User: What surface of the target does this minibinder cover? The target is a MORN repeat-containing protein from Faustovirus, possibly just one domain.

Target: MSFEVLPDEMIVEMMWLVPRAYGHLSQLNKRCKGIVAPHLEWAKTASCAKVTAENIEYWVLPNGQRHGKYKSYFDTGDLGYEATYVDGMKHGNSVAWDKSGHLCYKFQWVNNEFHGENITYLFDGATVITRYNRGKCIEVIQI

Starting binder: MSEEEKEIAKEMREKASIAVKLVNKMLEEGESNRSVNIAVAFIMGLRIRLNPDMIPYFREMFGDEAEVLQ

Computed backbone of the complex, before any changes:
């Protein structure tokens, strides 16, 4: 029996239980596509699988692209680097720490390019701020 | 802060000041984006000189090519 004979609520419940069904349901017909389309961002997140390697962990979409949090750890187990990926590309903030937990960097990204303010924390807490517009440095100040 | 850490902080701040002035002069003179980004990478690299364990994270931040750092 075709999925399209189900009530709208059951189609949504099916996607909720089996997030990877989103792609199939969105291709069945216009009705199913309309029912699941508002849930695209949820379905992406719910469909991600965690990948763990020696000192890194991250999440991937069914197509293998990184999506969500990326974390890297020192050999001590302390968090050393964190970034966010959207559809395979860095987007949003990334942060790096030293082994003692002190901030070293705080960078902003749009689709794998620096964008916004990138902060380098010097050893005594002073900062250098580098401002970027889509990969191009436009200003540097030291505070 | 230890005396060693105070000396490190002073050196780092002094080198950062020199490099910031260089980048600002490069921007004023219309230097290429690659030249500017090499100078910026030097500023960012000042923090990791004393923490070699940071090198992989620094290279990750500049993508798979990392040419700005080499």
């Amino acid at each position: 029996m075709s999925f399209e004979v189900l009530p709208d609520e059951m189609i949504v419940e099916m996607m909720w239980l089996v997030p990877r069904a989103y792609g199939h349901l969105s291709q069945l017909n216009k009705r199913c596509k309309g029912i699941v389309a508002p849930h695209l961002e949820w379905a992406k997140t719910a469909s991600c699988a965690k990948v763990t390697a020696e000192n890194i962990e991250y999440w991937v979409l069914p197509n293998g692209q990184r999506h969500g949090k990326y974390k890297s750890y020192f050999d001590t187990g302390d968090l050393g680097y964190e970034a966010t990926y959207v559809d395979g590309m860095k987007h949003g903030n990334s942060v790096a720490w030293d082994k003692s937990g002190h901030l070293c960097y705080k960078f902003q990204w749009v689709n794998n390019e620096f964008h916004g303010e990138n902060i380098t924390y010097l050893f005594d807490g002073a900062t250098v701020i580098t401002r970027y517009n889509r990969g191009k440095c436009i200003e540097v100040i030291q505070i | 802060m230890s005396e060693e850490e105070k000396e490190i902080a002073k050196e780092m701040r002094e080198k950062a000041s020199i490099a910031v002035k260089l980048v600002n002069k490069m921007l004023e003179e219309g230097e290429s984006n690659r030249s500017v980004n090499i100078a910026v990478a030097f500023i960012m690299g000042l923090r990791i000189r004393l923490n070699p364990d940071m090198i992989p994270y620094f290279r990750e931040m500049f993508g798979d090519e990392a040419e700005v750092l080499q």

Advisor: Its three helices cover a face of strands and loops rich in aromatic residues. Helix 1 runs from target Phe123 to Val140, helix 2 crosses Cys137 and Tyr105, and helix 3 lies over Phe74 and Tyr81. All structures and binding outcomes here are computed, not measured. Each candidate changes the reference, the best binder so far.

User: Binder Arg13, in helix 1, forms a salt bridge with target Asp124. What happens to binding with p.Arg13Met?

Advisor: Predicted binding stays level, so the reference stands. Methionine packs against target Leu122 and Ala126, suggesting that the bridge is dispensable.

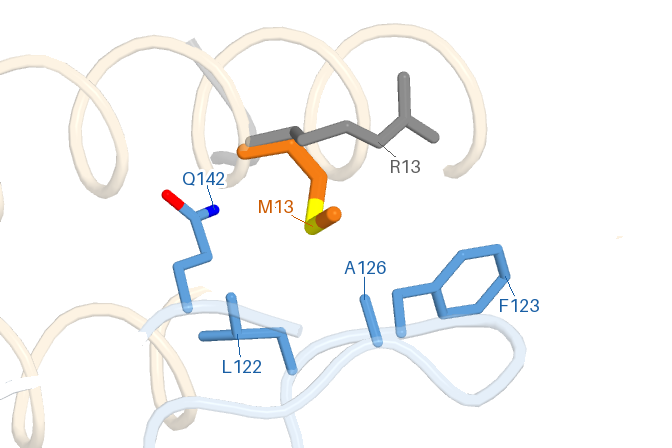
The p.Arg13Met site near target Leu122, Phe123, Ala126 and Gln142, with the old side chain overlaid in gray, the new one orange and the target blue. Here and below, any dashes link polar atoms that lie close in one sampled model; the text counts only contacts that most of the models share.

User: Binder Met44, in helix 2, touches target Phe107 and Phe114 and hydrogen-bonds through its backbone to Tyr105. Tyr57, in helix 3, contacts target Ser72 and Phe74 and bonds to Tyr73's backbone. Does p.Met44Ala + p.Tyr57Phe reduce affinity?

Advisor: No, predicted affinity increases, making this the reference. Ala44 keeps only the backbone bond. Phe57 loses its hydrogen bond but nestles among target Ser72, Tyr73, Phe74, Gly80 and Tyr81. That aromatic patch may prefer a nonpolar ring, though either change could be responsible.

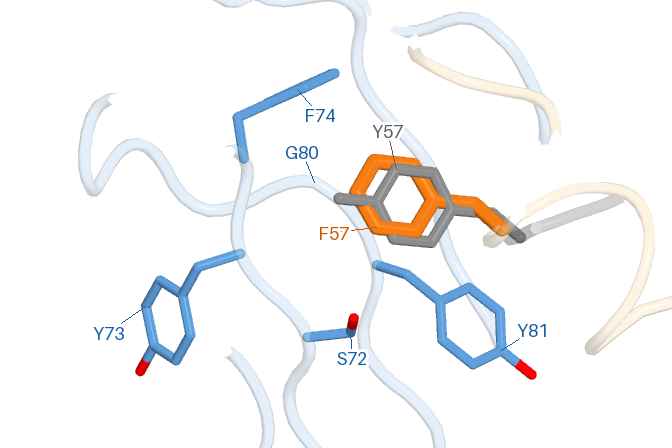
The p.Tyr57Phe site with target Ser72, Tyr73, Phe74, Gly80 and Tyr81.

User: Binder Leu27, in helix 1, meets target Cys137, Ile138 and Glu139, while Ala44 has that backbone bond. Is p.Leu27Phe + p.Ala44Ser tighter or looser?

Advisor: Looser, by prediction, so it is dropped. Phe27 reaches the same residues, and Ser44 adds a hydrogen bond to target Thr120. Ring bulk or the cost of burying a hydroxyl might outweigh that bond.

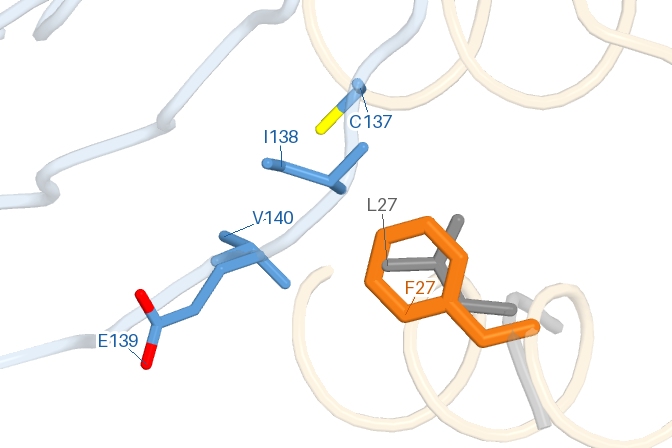
The p.Leu27Phe site with target Cys137, Ile138, Glu139 and Val140.

User: Binder Asn33, in helix 2, grazes target Lys136, and loop residue Asn51 grazes target Asp98. Does p.Asn33Gln + p.Asn51Tyr at least match the reference?

Advisor: No, it is predicted to fall short and is discarded. Gln33 rests against target Lys136 and Tyr51 against Phe123. These added contacts don't explain the decline.

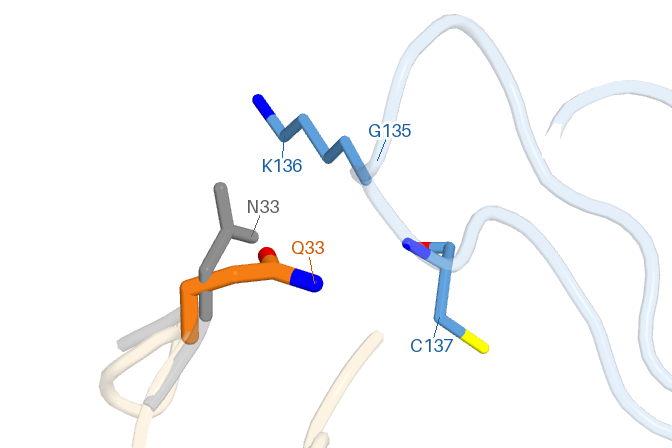
An overlay of p.Asn33Gln near target Gly135, Lys136 and Cys137.

User: Binder Arg13 still pairs with target Asp124, and has a backbone hydrogen bond with Gln142. Is p.Arg13Lys a help, a hindrance or neither?

Advisor: Neither, in the model, and arginine stays. Lysine keeps the Gln142 bond but trades Asp124 for Ala126, so the salt bridge again looks optional.

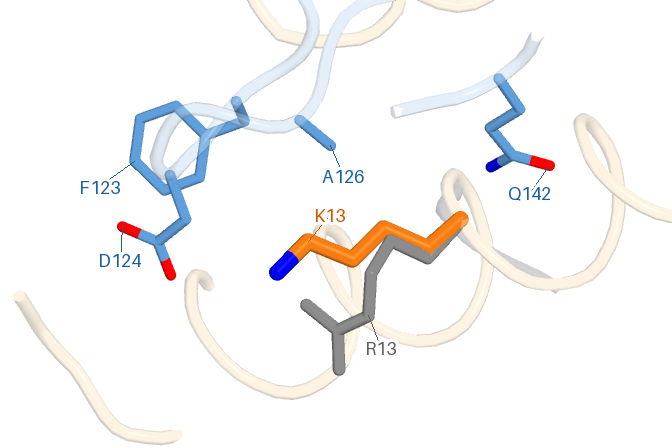
An overlay of p.Arg13Lys near target Phe123, Asp124, Ala126 and Gln142.

User: Binder Ala9, in helix 1, touches target Asp124, and Asn33 skims Lys136. Is p.Ala9Tyr + p.Asn33Gln stronger or weaker?

Advisor: Predicted binding is equivalent, so neither change is kept. Gln33 meets target Lys136. Tyr9 takes target Phe123 as binder Met1 and Glu5 leave it, perhaps an even exchange. Gln33's tolerance here casts suspicion on Tyr51 in the earlier pair.

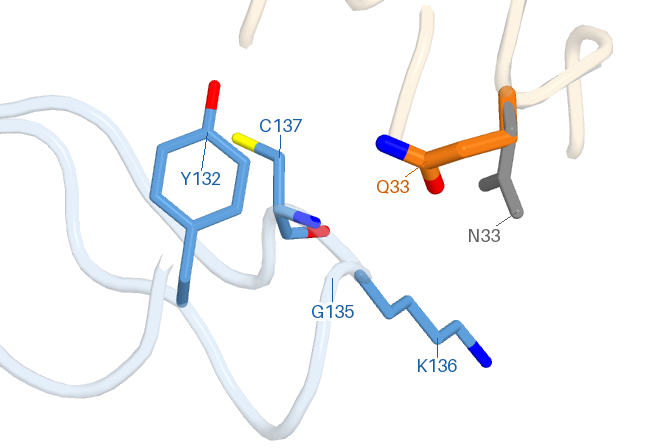
The p.Asn33Gln site with target Tyr132, Gly135, Lys136 and Cys137.

User: Binder Asn24, in helix 1, hydrogen-bonds to target Val140's backbone. Asp53, in helix 3, touches target Phe74 and forms a salt bridge with Lys99. What does p.Asn24Val + p.Asp53Ile do?

Advisor: Predicted binding deteriorates sharply, and the pair is dropped. Val24 only brushes Val140, and Ile53 retains just Phe74. Hydrocarbon side chains cannot make either polar link, a plausible cause, though their shares are unknown.

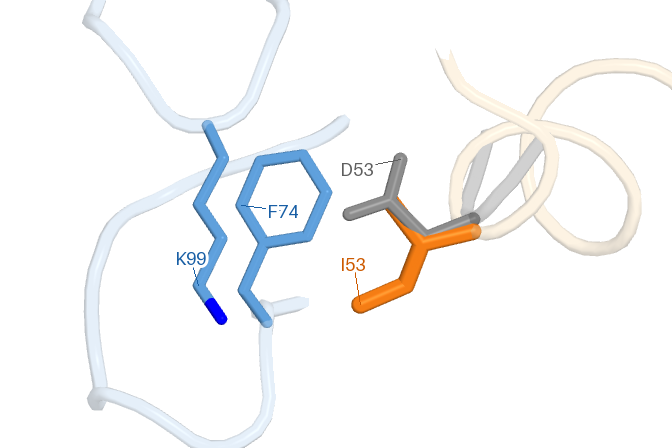
The p.Asp53Ile site with target Phe74 and Lys99.

User: Binder Arg49, in a loop, has no lasting target contact. Does p.Arg49Lys lower affinity?

Advisor: No, computed affinity seems steady, and the reference remains. Lysine also stays clear of the target and preserves the charge.

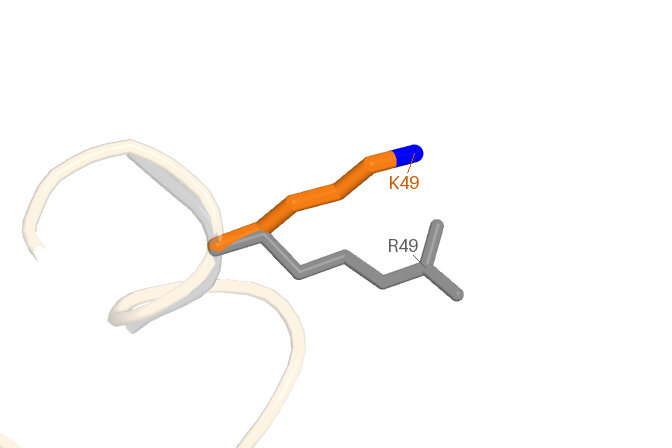
The p.Arg49Lys site, with no target residue close enough to draw.

User: Binder Met1, at the chain's tip, touches target Phe123, and Asp53 has its Phe74 contact and Lys99 bridge. Is p.Met1Gln + p.Asp53Glu tighter or looser?

Advisor: Neither; predicted affinity matches the reference, which stays. Gln1 disengages, while Glu53 touches Phe74 and Lys99 without bridging. Losing that bridge alone therefore seems unlikely to explain the large drop with Val24 and Ile53.

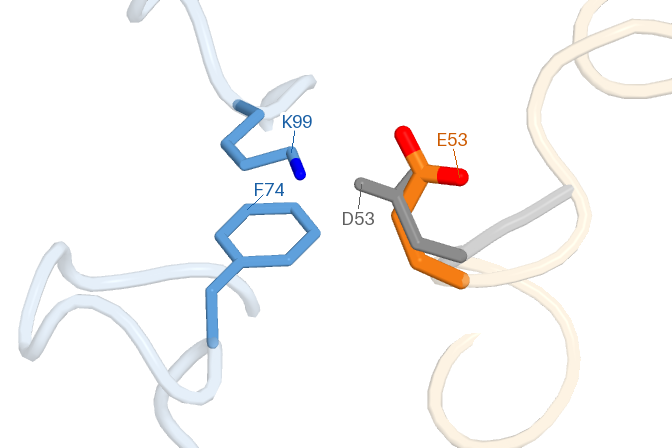
The p.Asp53Glu site with target Phe74 and Lys99.

User: In binder helix 2, Val40 contacts target Thr130 and Ile48 lightly touches Tyr105. I need something as good as the reference. Does p.Val40Leu + p.Ile48Leu qualify?

Advisor: Yes, it is predicted to match it, without replacing it. Leu40 additionally reaches target Tyr132, Cys137 and Val140, while Leu48 remains marginal. There seems to be room for leucine, but little reward.

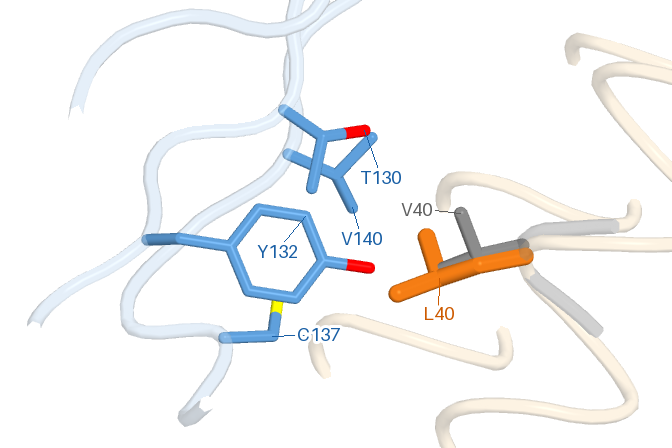
The p.Val40Leu site with target Thr130, Tyr132, Cys137 and Val140.

User: Binder Arg13 engages target Asp124 and Gln142, and Gly45, in helix 2, skims target Tyr105. What is your verdict on p.Arg13Lys + p.Gly45Pro?

Advisor: Neither help nor hindrance is predicted, so the reference holds. Lys13 again favors Ala126 and keeps Gln142, while Pro45 has no stable contact. Proline usually disrupts helices, and the contacts don't explain its tolerance.

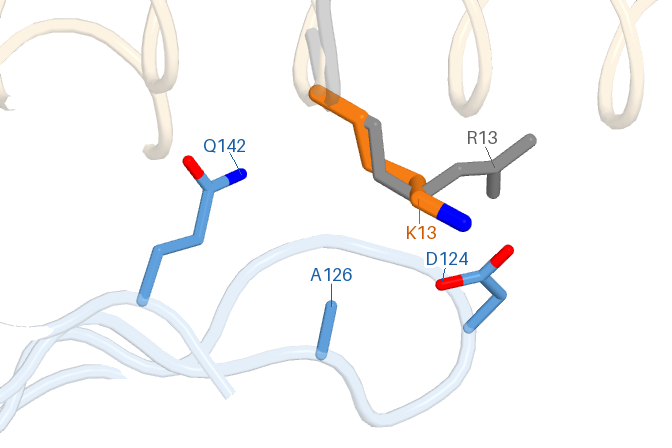
An overlay of p.Arg13Lys near target Asp124, Ala126 and Gln142.

User: Binder Asn33 only brushes target Lys136. Is p.Asn33Asp stronger or weaker?

Advisor: It is modelled as equivalent and is not adopted. Aspartate forms a salt bridge with Lys136, but water may compete for these charges at the interface's edge.

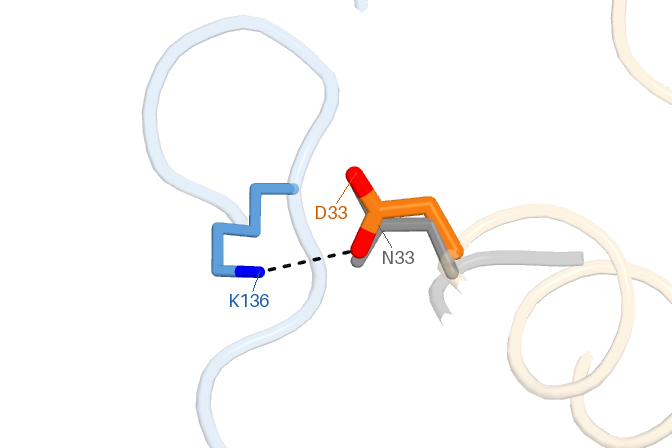
The p.Asn33Asp site with target Lys136.

User: Binder Met54, in helix 3, sits among target Phe74, Ala96, Trp97, Asp98 and Cys104. How does binding respond to p.Met54Asp?

Advisor: It probably deteriorates, by prediction, so methionine stays. Aspartate gives up those contacts and touches only target Tyr105. A short, charged side chain likely underfills this largely nonpolar site and may repel Asp98.

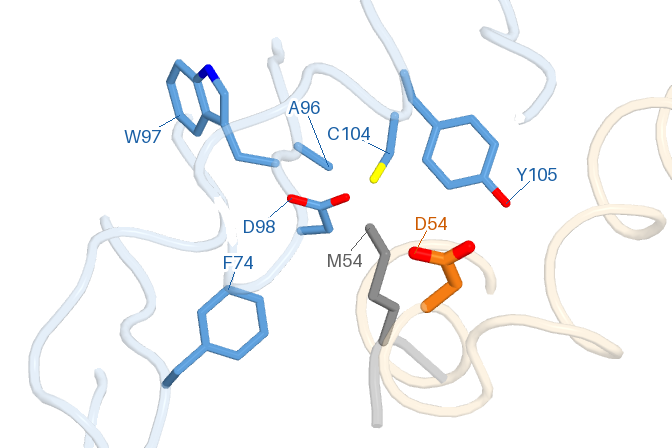
The p.Met54Asp site with target Phe74, Ala96, Trp97, Asp98, Cys104 and Tyr105.

User: Binder Leu27 lies against target Cys137, Ile138 and Glu139, and loop residue Leu50 against target Phe123. Does p.Leu27Ile + p.Leu50Glu reduce affinity?

Advisor: No, modelled affinity rises, and this becomes the reference. Ile27 keeps Cys137 and Ile138. Glu50 leaves the target, while binder Ile8 and Arg47 pick up Phe123. That repacking may help, but neither change can be credited alone.

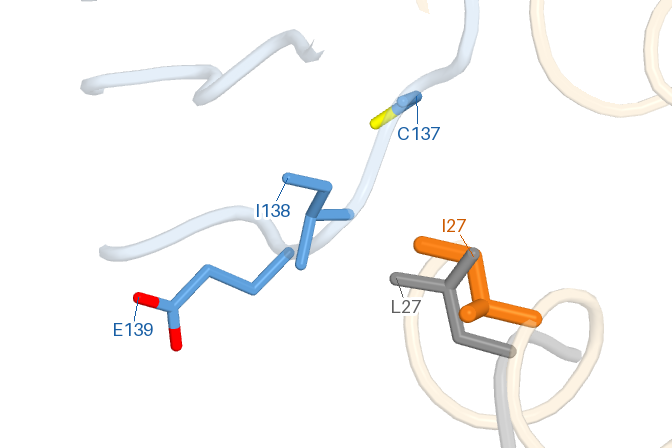
The p.Leu27Ile site with target Cys137, Ile138 and Glu139.

User: Binder Met61, in helix 3, contacts target Tyr81, Tyr105 and Phe107. Is p.Met61Ile tighter or looser?

Advisor: Tighter, in the prediction, and it is carried forward as the reference. Isoleucine keeps those contacts and adds target Phe114. Its branched, less flexible side chain probably fits this aromatic cluster more snugly.

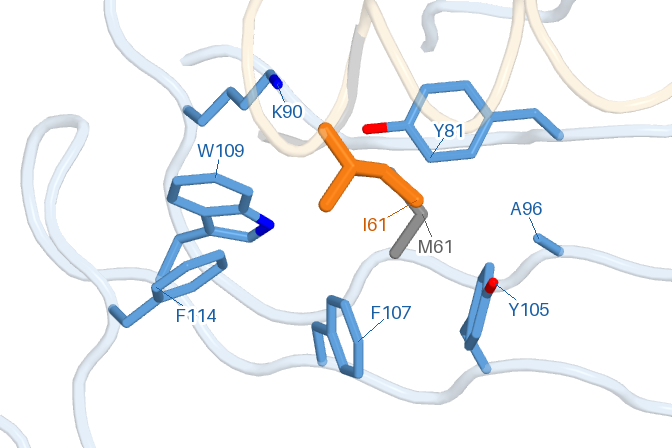
The p.Met61Ile site with target Tyr81, Lys90, Ala96, Tyr105, Phe107, Trp109 and Phe114.

User: Binder Met12, in helix 1, touches target Leu122 and Phe123, and Val36, in helix 2, touches target Cys137. Does p.Met12Ile + p.Val36Ile reach the reference's level?

Advisor: Yes, computed binding matches it, though the reference stays. Ile12 keeps only Phe123 and Ile36 keeps Cys137, suggesting that these spots tolerate similar hydrophobic side chains.

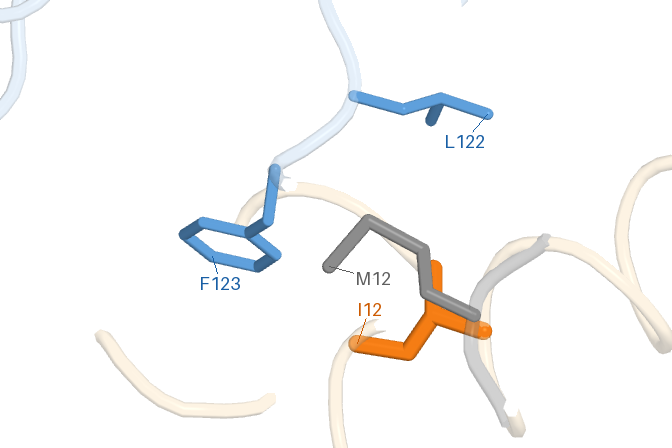
The p.Met12Ile site with target Leu122 and Phe123.

User: Which design is best overall?

Advisor: The one carrying p.Leu27Ile + p.Met44Ala + p.Leu50Glu + p.Tyr57Phe + p.Met61Ile. It is predicted to bind far better than the start, with a confidently modelled interface.

Final binder: MSEEEKEIAKEMREKASIAVKLVNKMIEEGESNRSVNIAVAFIAGLRIRENPDMIPFFREIFGDEAEVLQ

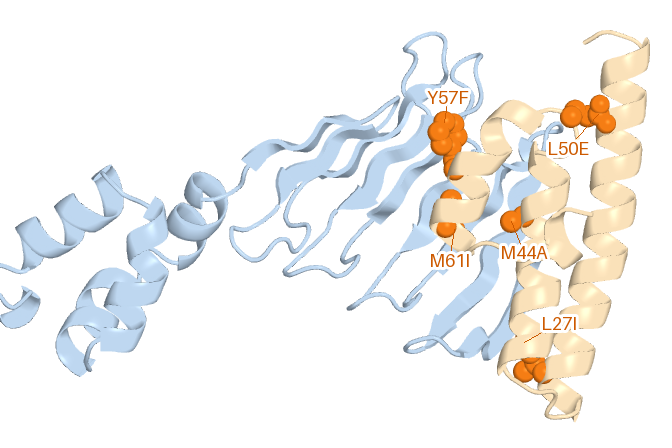
The final complex, with the target pale blue, the binder pale orange and the changed side chains as orange spheres.

User: What does this target want from a binder?

Advisor: The predictions favor nonpolar side chains on helix 3 against the target's aromatics: methionine at 54 beside Phe74 and Trp97, phenylalanine at 57 between Phe74 and Tyr81, and isoleucine at 61 against Tyr105, Phe107 and Phe114. They also favor isoleucine at 27, alanine at 44 and glutamate at 50, although these, like Phe57, are assessed only in pairs.

Around that core, the favored design keeps binder Asn24 bonded to target Val140's backbone and an acid at 53 near target Lys99. Binder Arg47 and Glu60 form salt bridges with target Asp98 and Arg66, but their importance is untested. Salt bridges at binder positions 13 and 33 appear optional.

The predictions argue against aspartate at 54, Phe27 with Ser44, Gln33 with Tyr51 and, most strongly, making 24 and 53 hydrophobic together.